The starting design is an antibody Fv whose heavy chain (HC) and light chain (LC) sit against helices and strands of a BrnT family toxin. Every structure and binding outcome here is computed, not measured.

Target: MLINSIIWLSDIIDKLEKKHAVTTNDVENIFKDLPVFHRIERGKVKGEHVYRALGRTDSGRYLVVFFIYKRTHEALVISARDMTEKEKKIYAKRK

Starting design: VH: QVQLVQSGAEVKKPGASVKVSCKASGYTSRFDDIHWVRQAPGQGLEWMGYIYTEDGEAKYNEKFKGKATMTSDTSASTAYMELSSLRSDDTAVYYCAREYELSFVTMDYWGQGTTVTVSS VL: DIVMTQSPSTLSASVGDRVTITCKASQSGKFLVAWYQQKPGKAPKLLISDETKLQSGVPSRFSGSGSGTEFTLTISSLQPDDFATYFCQQVFGDRYTFGQGTKLEIK

Co-folded model of the target and the binder:
Amino acid sequence: MLINSIIWLSDIIDKLEKKHAVTTNDVENIFKDLPVFHRIERGKVKGEHVYRALGRTDSGRYLVVFFIYKRTHEALVISARDMTEKEKKIYAKRK
Amino acid sequence: QVQLVQSGAEVKKPGASVKVSCKASGYTSRFDDIHWVRQAPGQGLEWMGYIYTEDGEAKYNEKFKGKATMTSDTSASTAYMELSSLRSDDTAVYYCAREYELSFVTMDYWGQGTTVTVSS
Amino acid sequence: DIVMTQSPSTLSASVGDRVTITCKASQSGKFLVAWYQQKPGKAPKLLISDETKLQSGVPSRFSGSGSGTEFTLTISSLQPDDFATYFCQQVFGDRYTFGQGTKLEIK
């Protein structure tokens, strides 16, 4: 999957920091290191679906990032958090 | 629209356990988290914890660790909350509530509540 | 855990009044704040999420504001249907805390 850039909305940045203690740098970090992508939901715009990226930061934090994959090949991040144990197992099998 | 339907009222003796169910229907998502909220008679709302229903991983308010156990059955679209070693001060209405984890919205759909009465 | 303290605990008001309910957090910081309405014998109903975002179907006379440690719910012109108990809720670091509630009664 080709990701040209990440789109950040201010409300999403605030949600990630407040609710999940995740920074924009944490998210950008996992996109640099071969994340595992899955399509997970149909998006509201035809051809733009919700995906997850399973990845690990340079500091070793296991993150899941949820984003809308735009037709421009931009990732519109909508949420991110630490992986559950089940998600870590999925990531380990695919990595 | 999401609907949450809870199991019926329970009357228990001290020392027993109770398991409350919360069945989700309608336009649901695999990313619907289920919260449990307690309200004792004449009191406010008290958050107990939530469960990632797809994965079955729960996060607890420290106050309820060892008292409450939250589980889910994805095939039945049902979350459960079990209370152990019931005491009279566990008498309350117990609500389940949905949070769609991919949005800003918190607990937007609530079950009707389940009254648990603990009396000797 | 962060404690959310509502004031007043009970508020008497008349139809048409402007009403303000305040919620104070015990610690400074950025919080996600929501407001709920609860009528006797009913489940709570979400009114406002993320401090200011009005839930669909909630009348525009409801508004939320605040930052830091102090958050408010305002009803600009009270209606008969608005007599209920109101709760604030904060979210911080995957912890959820309700305020103790404010009962809004008819004067």

Numbering is sequential along each chain. Binder residues are marked HC or LC, and unmarked residues belong to the target.

HC Phe31 and HC Leu102 cover a hydrophobic patch formed by Ile40, Phe66 and Ile78. The third HC loop and the LC loops surround a helix carrying Lys15, Lys18 and Lys19, while the second HC loop lies against Arg81 and Thr84.

## Step 1

HC Arg30 sits near the like-charged Arg52, and LC Leu32 rests against Lys18 and Lys19. What does HC Arg30Lys/LC Leu32Asn do?

Result: Predicted affinity falls sharply, and no reliable pose emerges. Lysine keeps the possible repulsion, while asparagine probably covers the target lysines' hydrocarbon stems poorly.

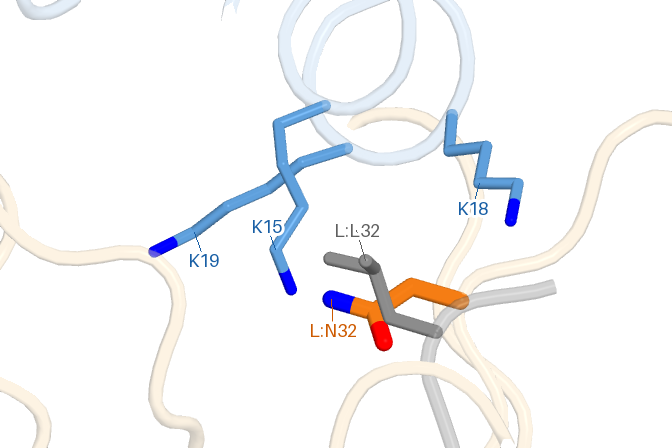
LC Leu32Asn, old side chain gray and new orange, with target Lys15, Lys18 and Lys19 in blue. Here and below, any dashes link polar atoms that lie close in one sampled model; a bond that most other predictions lack is treated as absent in the text.

## Step 2

HC Glu99 forms a salt bridge with Lys19, and LC Lys30 leans on Lys18. How does HC Glu99Asp/LC Lys30Glu fare?

Result: Predicted affinity falls, leaving the placement uncertain. The shorter aspartate may struggle to reach Lys19, and the new glutamate may repel Glu17.

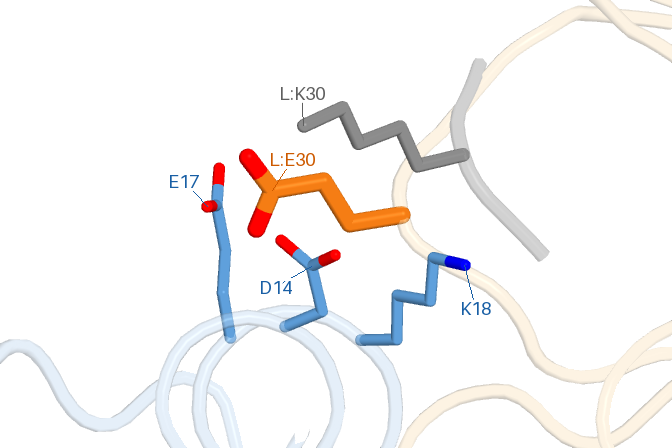
LC Lys30Glu, laid onto the earlier pose, with Asp14, Glu17 and Lys18.

## Step 3

HC Phe104 lies against Asp11, Ile12 and Lys15, and HC Arg30 neighbours Arg52. What follows from HC Arg30Phe/HC Phe104Arg?

Result: A steep fall in predicted affinity, without a dependable pose. Arginine may be costly to bury beside Ile12 and Lys15.

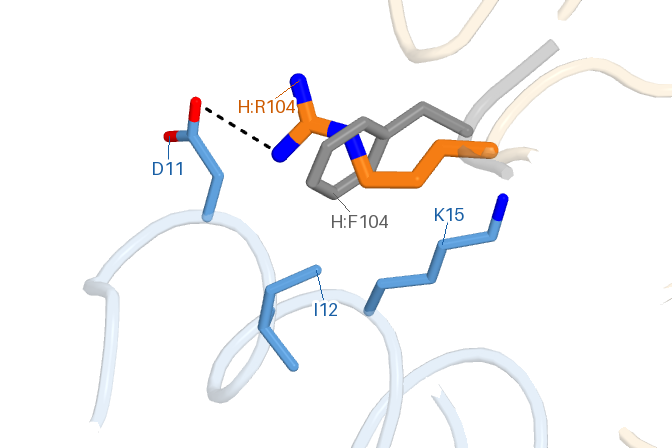
HC Phe104Arg with Asp11, Ile12 and Lys15.

## Step 4

HC Glu99 pairs with Lys19, while LC Phe92 only grazes Lys18. What about HC Glu99Trp/LC Phe92Arg?

Result: Predicted affinity rises, making this the current lead. The tryptophan packs against Lys19, and the arginine brushes Lys18 and Lys19. HC Glu101 trades its Arg81 salt bridge for hydrogen bonds to His20 and Ser79, and HC Phe104 reaches Leu16, so a resettled loop may explain the gain.

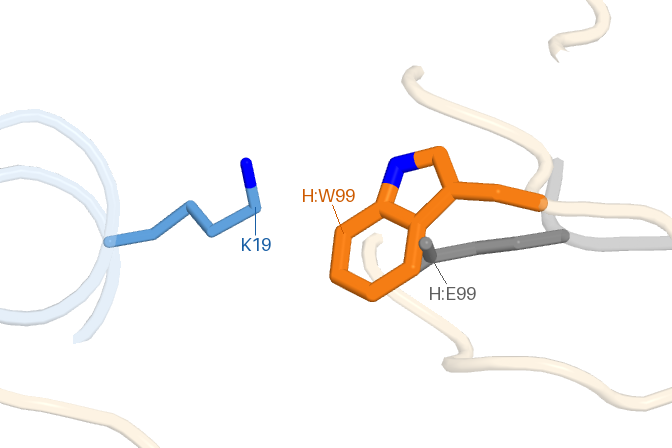
HC Glu99Trp with Lys19.

## Step 5

HC Glu101 hydrogen-bonds to His20 and Ser79, and LC Tyr96 to Lys19. Where does HC Glu101Leu/LC Tyr96Asp take the design?

Result: Modelled affinity falls a long way, and the complex cannot be placed reliably. Leucine cannot make those side-chain bonds, and aspartate probably loses the tyrosine's packing against Lys19.

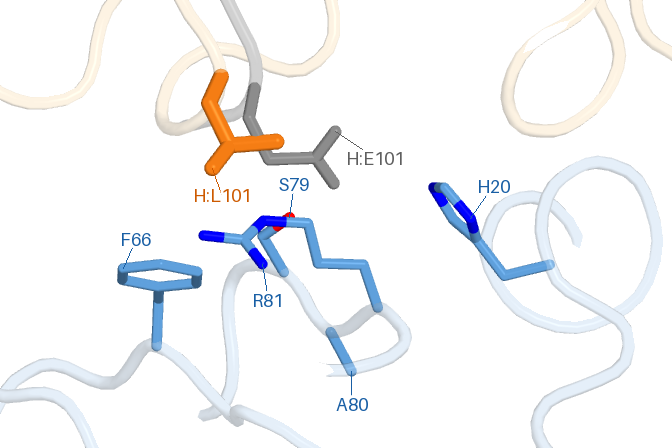
HC Glu101Leu with His20, Ser79 and Arg81.

## Step 6

HC Tyr100 hydrogen-bonds to Glu41, and LC Leu32 touches Lys18 and Lys19. What happens with HC Tyr100His/LC Leu32Tyr?

Result: Predicted affinity falls. Histidine, perhaps too short for Glu41, makes no lasting contact, while the new tyrosine meets Lys15 and Lys18.

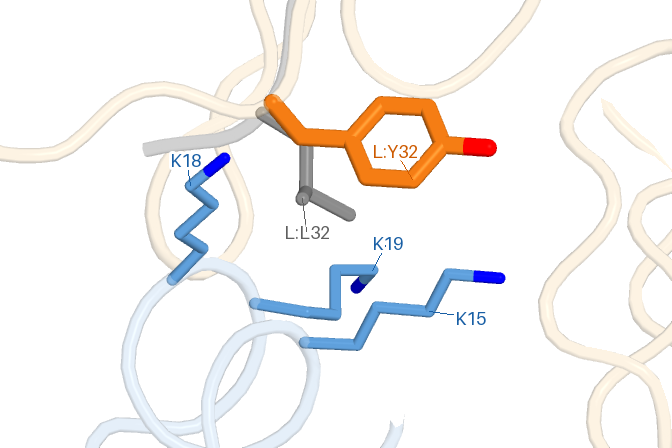
LC Leu32Tyr with Lys15, Lys18 and Lys19.

## Step 7

HC Phe31 covers Ile40 and Phe66, and HC Phe104 now contacts Lys15, Leu16, His20 and Ser79. How does HC Phe31Trp/HC Phe104Thr compare?

Result: There is a fall in predicted affinity. Tryptophan keeps the same partners, but threonine merely skims the helix, making lost packing the likelier cause.

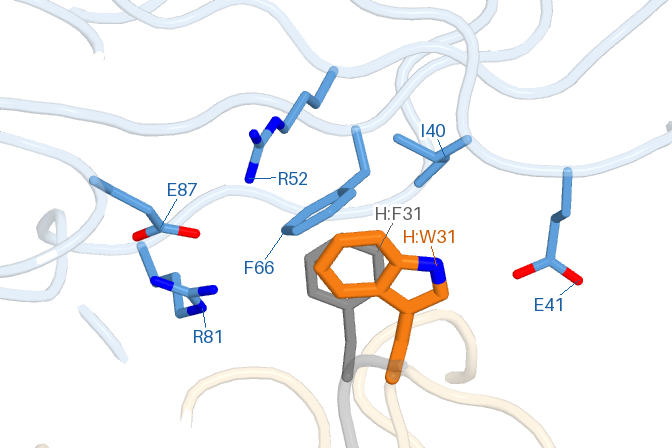
HC Phe31Trp with Ile40, Arg52 and Phe66.

## Step 8

LC Lys30 forms a salt bridge with Glu17, and LC Lys53 with Asp11, though it lies near Lys15. What does LC Lys30Tyr/LC Lys53Glu bring?

Result: Computed affinity falls heavily, with no trustworthy pose. Neither replacement can keep its bridge, and glutamate may repel Asp11.

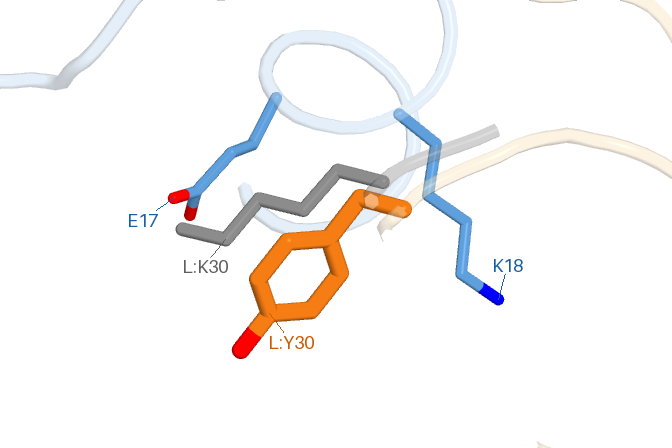
LC Lys30Tyr with Glu17 and Lys18.

## Step 9

HC Asp55 hydrogen-bonds to Thr84 and touches Lys86, close to the like-charged Glu87. LC Gly93 bonds through its backbone to Lys19. What of HC Asp55Gly/LC Gly93Asp?

Result: Predicted affinity falls. LC Asp93 makes backbone bonds to Lys18 and Lys19, whereas HC Gly55 hardly reaches Lys86. Losing the Thr84 bond may outweigh any relief from repulsion.

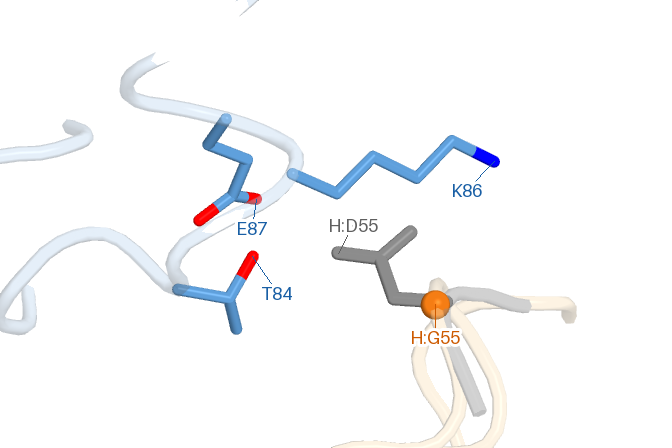
HC Asp55Gly with Thr84, Lys86 and Glu87.

## Step 10

HC Tyr52 rests on Arg81 and Thr84, and LC Glu51 pairs with Lys18. Which way does HC Tyr52Glu/LC Glu51Trp go?

Result: The fall in predicted affinity is large, and the pose is unresolved. Removing aromatic packing and a salt bridge together is a plausible cause.

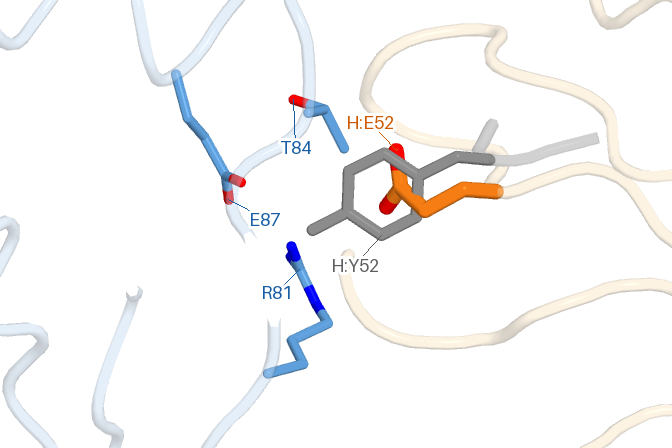
HC Tyr52Glu with Arg81, Thr84 and Glu87.

## Step 11

HC Arg30 now grazes Arg39 and Ile40, while HC Leu102 nestles against Phe66 and Ile78. What comes of HC Arg30Thr/HC Leu102Phe?

Result: Modelled affinity falls. Threonine finds no steady partner. The new ring adds Ser79, but its bulk may displace the loop, since HC Phe104 leaves Leu16 and His20.

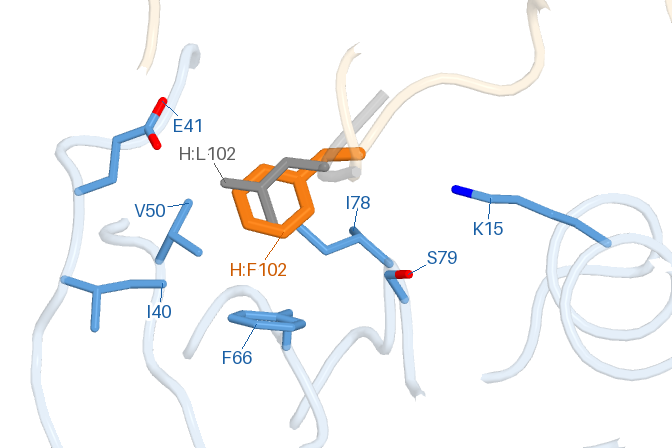
HC Leu102Phe with Phe66, Ile78 and Ser79.

## Step 12

With HC Arg30 skimming Arg39 and Ile40, and LC Glu51 bridging to Lys18, what does HC Arg30Ser/LC Glu51Lys do?

Result: Predicted affinity falls steeply. Serine holds no stable contact, and the new lysine sits near Lys18. Turning attraction into repulsion probably matters most.

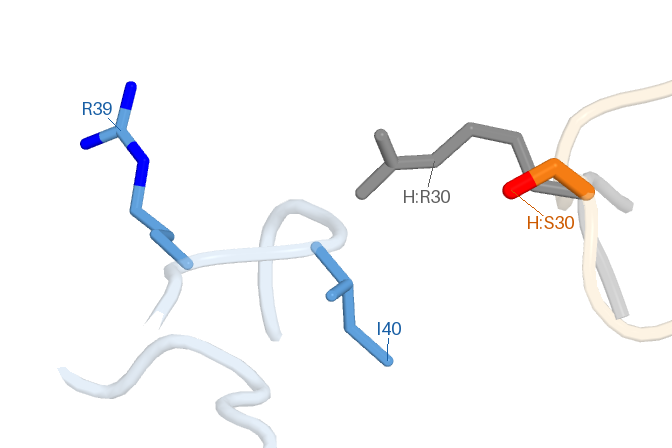
HC Arg30Ser with Arg39 and Ile40.

## Step 13

HC Trp99 lies against Lys19, and HC Phe104 against Lys15, Leu16, His20 and Ser79. How does HC Trp99Glu/HC Phe104Met fare?

Result: Predicted affinity rises, and this becomes the current lead, retaining LC Arg92. The restored glutamate bridges to Lys19, methionine packs against Asp11, Ile12 and Lys15, and HC Glu101 regains its Arg81 salt bridge. A flexible hydrophobic chain may fit the helix while allowing both charge pairs.

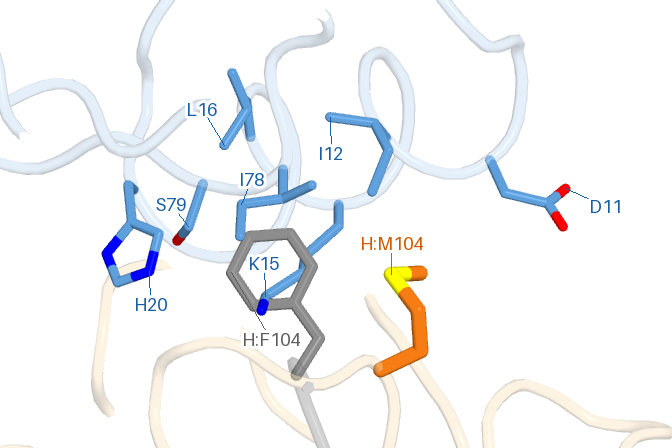
HC Phe104Met with Asp11, Ile12, Lys15 and Leu16.

## Step 14

HC Tyr52 covers Arg81 and Thr84, and the backbone of HC Ser103 bonds to Lys15. What follows from HC Tyr52Asp/HC Ser103Ile?

Result: A fall in predicted affinity. Isoleucine keeps the backbone bond, but aspartate scarcely meets Thr84, and HC Asp55 and HC Glu57 lose their packing there. The tyrosine ring probably supports this loop.

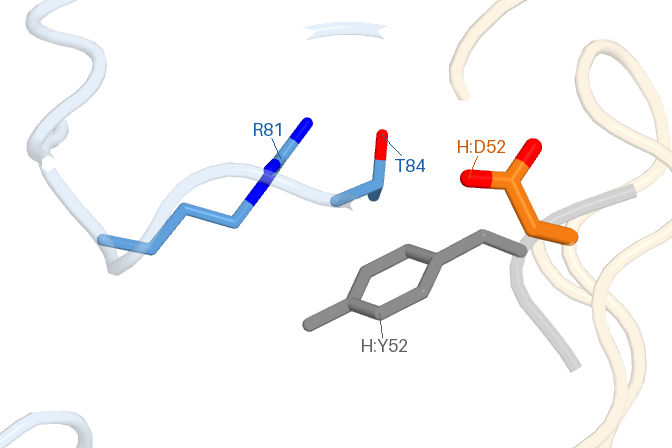
HC Tyr52Asp with Arg81 and Thr84.

## Step 15

HC Ser29 hydrogen-bonds to Glu41, and LC Asp94 bonds to His20 and the Lys19 backbone. What happens with HC Ser29Arg/LC Asp94Gly?

Result: Computed affinity rises, and both edits enter the current lead. Arginine has no regular partner, and glycine keeps the backbone bond. HC Glu101 leaves Arg81 for Lys19 and His20, while HC Tyr52 gains a hydrogen bond to Arg81. Removing the aspartate may make room for this arrangement.

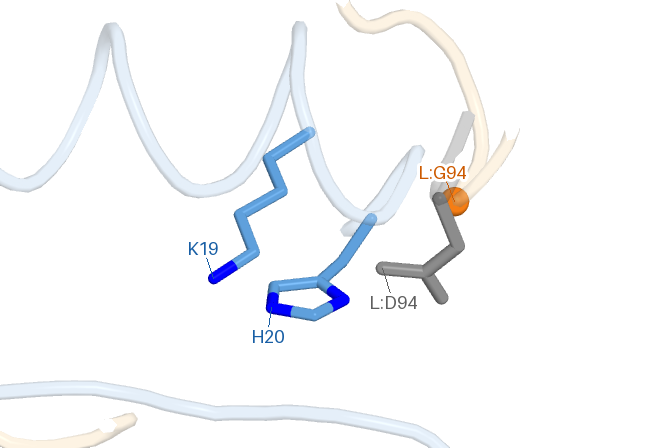
LC Asp94Gly with Lys19 and His20.

## Step 16

HC Phe31 sits on Ile40 and Phe66, and LC Gly94 bonds to the Lys19 backbone. How does HC Phe31Leu/LC Gly94Asn compare?

Result: Predicted affinity falls. Both replacements keep those contacts, but asparagine also bonds to His20, and HC Glu101 returns from Lys19 and His20 to Arg81. This suggests competition for His20, although leucine's smaller surface could contribute.

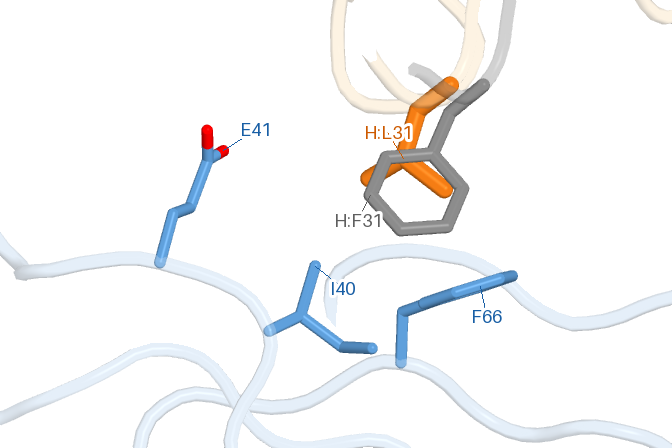
HC Phe31Leu with Ile40, Glu41 and Phe66.

## What the target wants

The best design comes from step 15 and carries HC Ser29Arg/HC Phe104Met/LC Phe92Arg/LC Asp94Gly. Its interface is confidently modelled, and its predicted affinity is far above the start's.

Final design: VH: QVQLVQSGAEVKKPGASVKVSCKASGYTRRFDDIHWVRQAPGQGLEWMGYIYTEDGEAKYNEKFKGKATMTSDTSASTAYMELSSLRSDDTAVYYCAREYELSMVTMDYWGQGTTVTVSS VL: DIVMTQSPSTLSASVGDRVTITCKASQSGKFLVAWYQQKPGKAPKLLISDETKLQSGVPSRFSGSGSGTEFTLTISSLQPDDFATYFCQQVRGGRYTFGQGTKLEIK

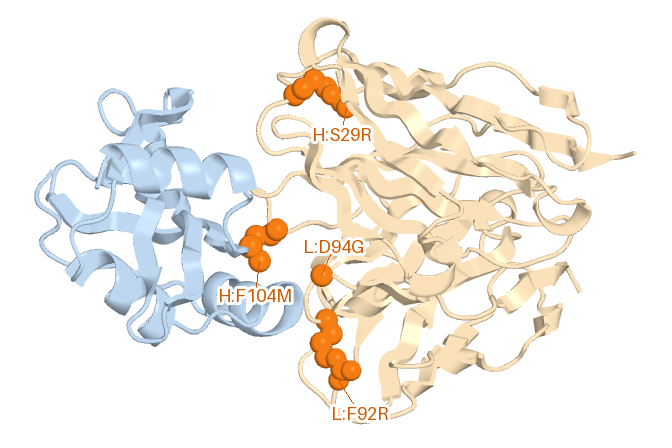
The final complex, target pale blue and binder pale orange, with side chains that differ from the start as orange spheres.

Because edits come in pairs, individual preferences remain inferences. On the strands, the predictions favor HC Phe31 and HC Leu102 over the hydrophobic patch. Around Arg81 and Thr84, they favor the ring of HC Tyr52 and the hydrogen bond from HC Asp55.

Along the helix, they favor a substantial hydrophobic side chain at HC 104, leucine at LC 32, and charges matched residue by residue: HC Glu99 and HC Glu101 toward Lys19, and LC Lys53 toward Asp11. Glycines at LC 93 and LC 94 supply backbone bonds while leaving His20 available to HC Glu101.

The predictions disfavor acids at HC 52, small polar or charged residues at HC 104, and charge reversals at LC 30, LC 51 or LC 53. The lysine-rich helix also carries acids, so adding negative charge indiscriminately is not expected to strengthen binding.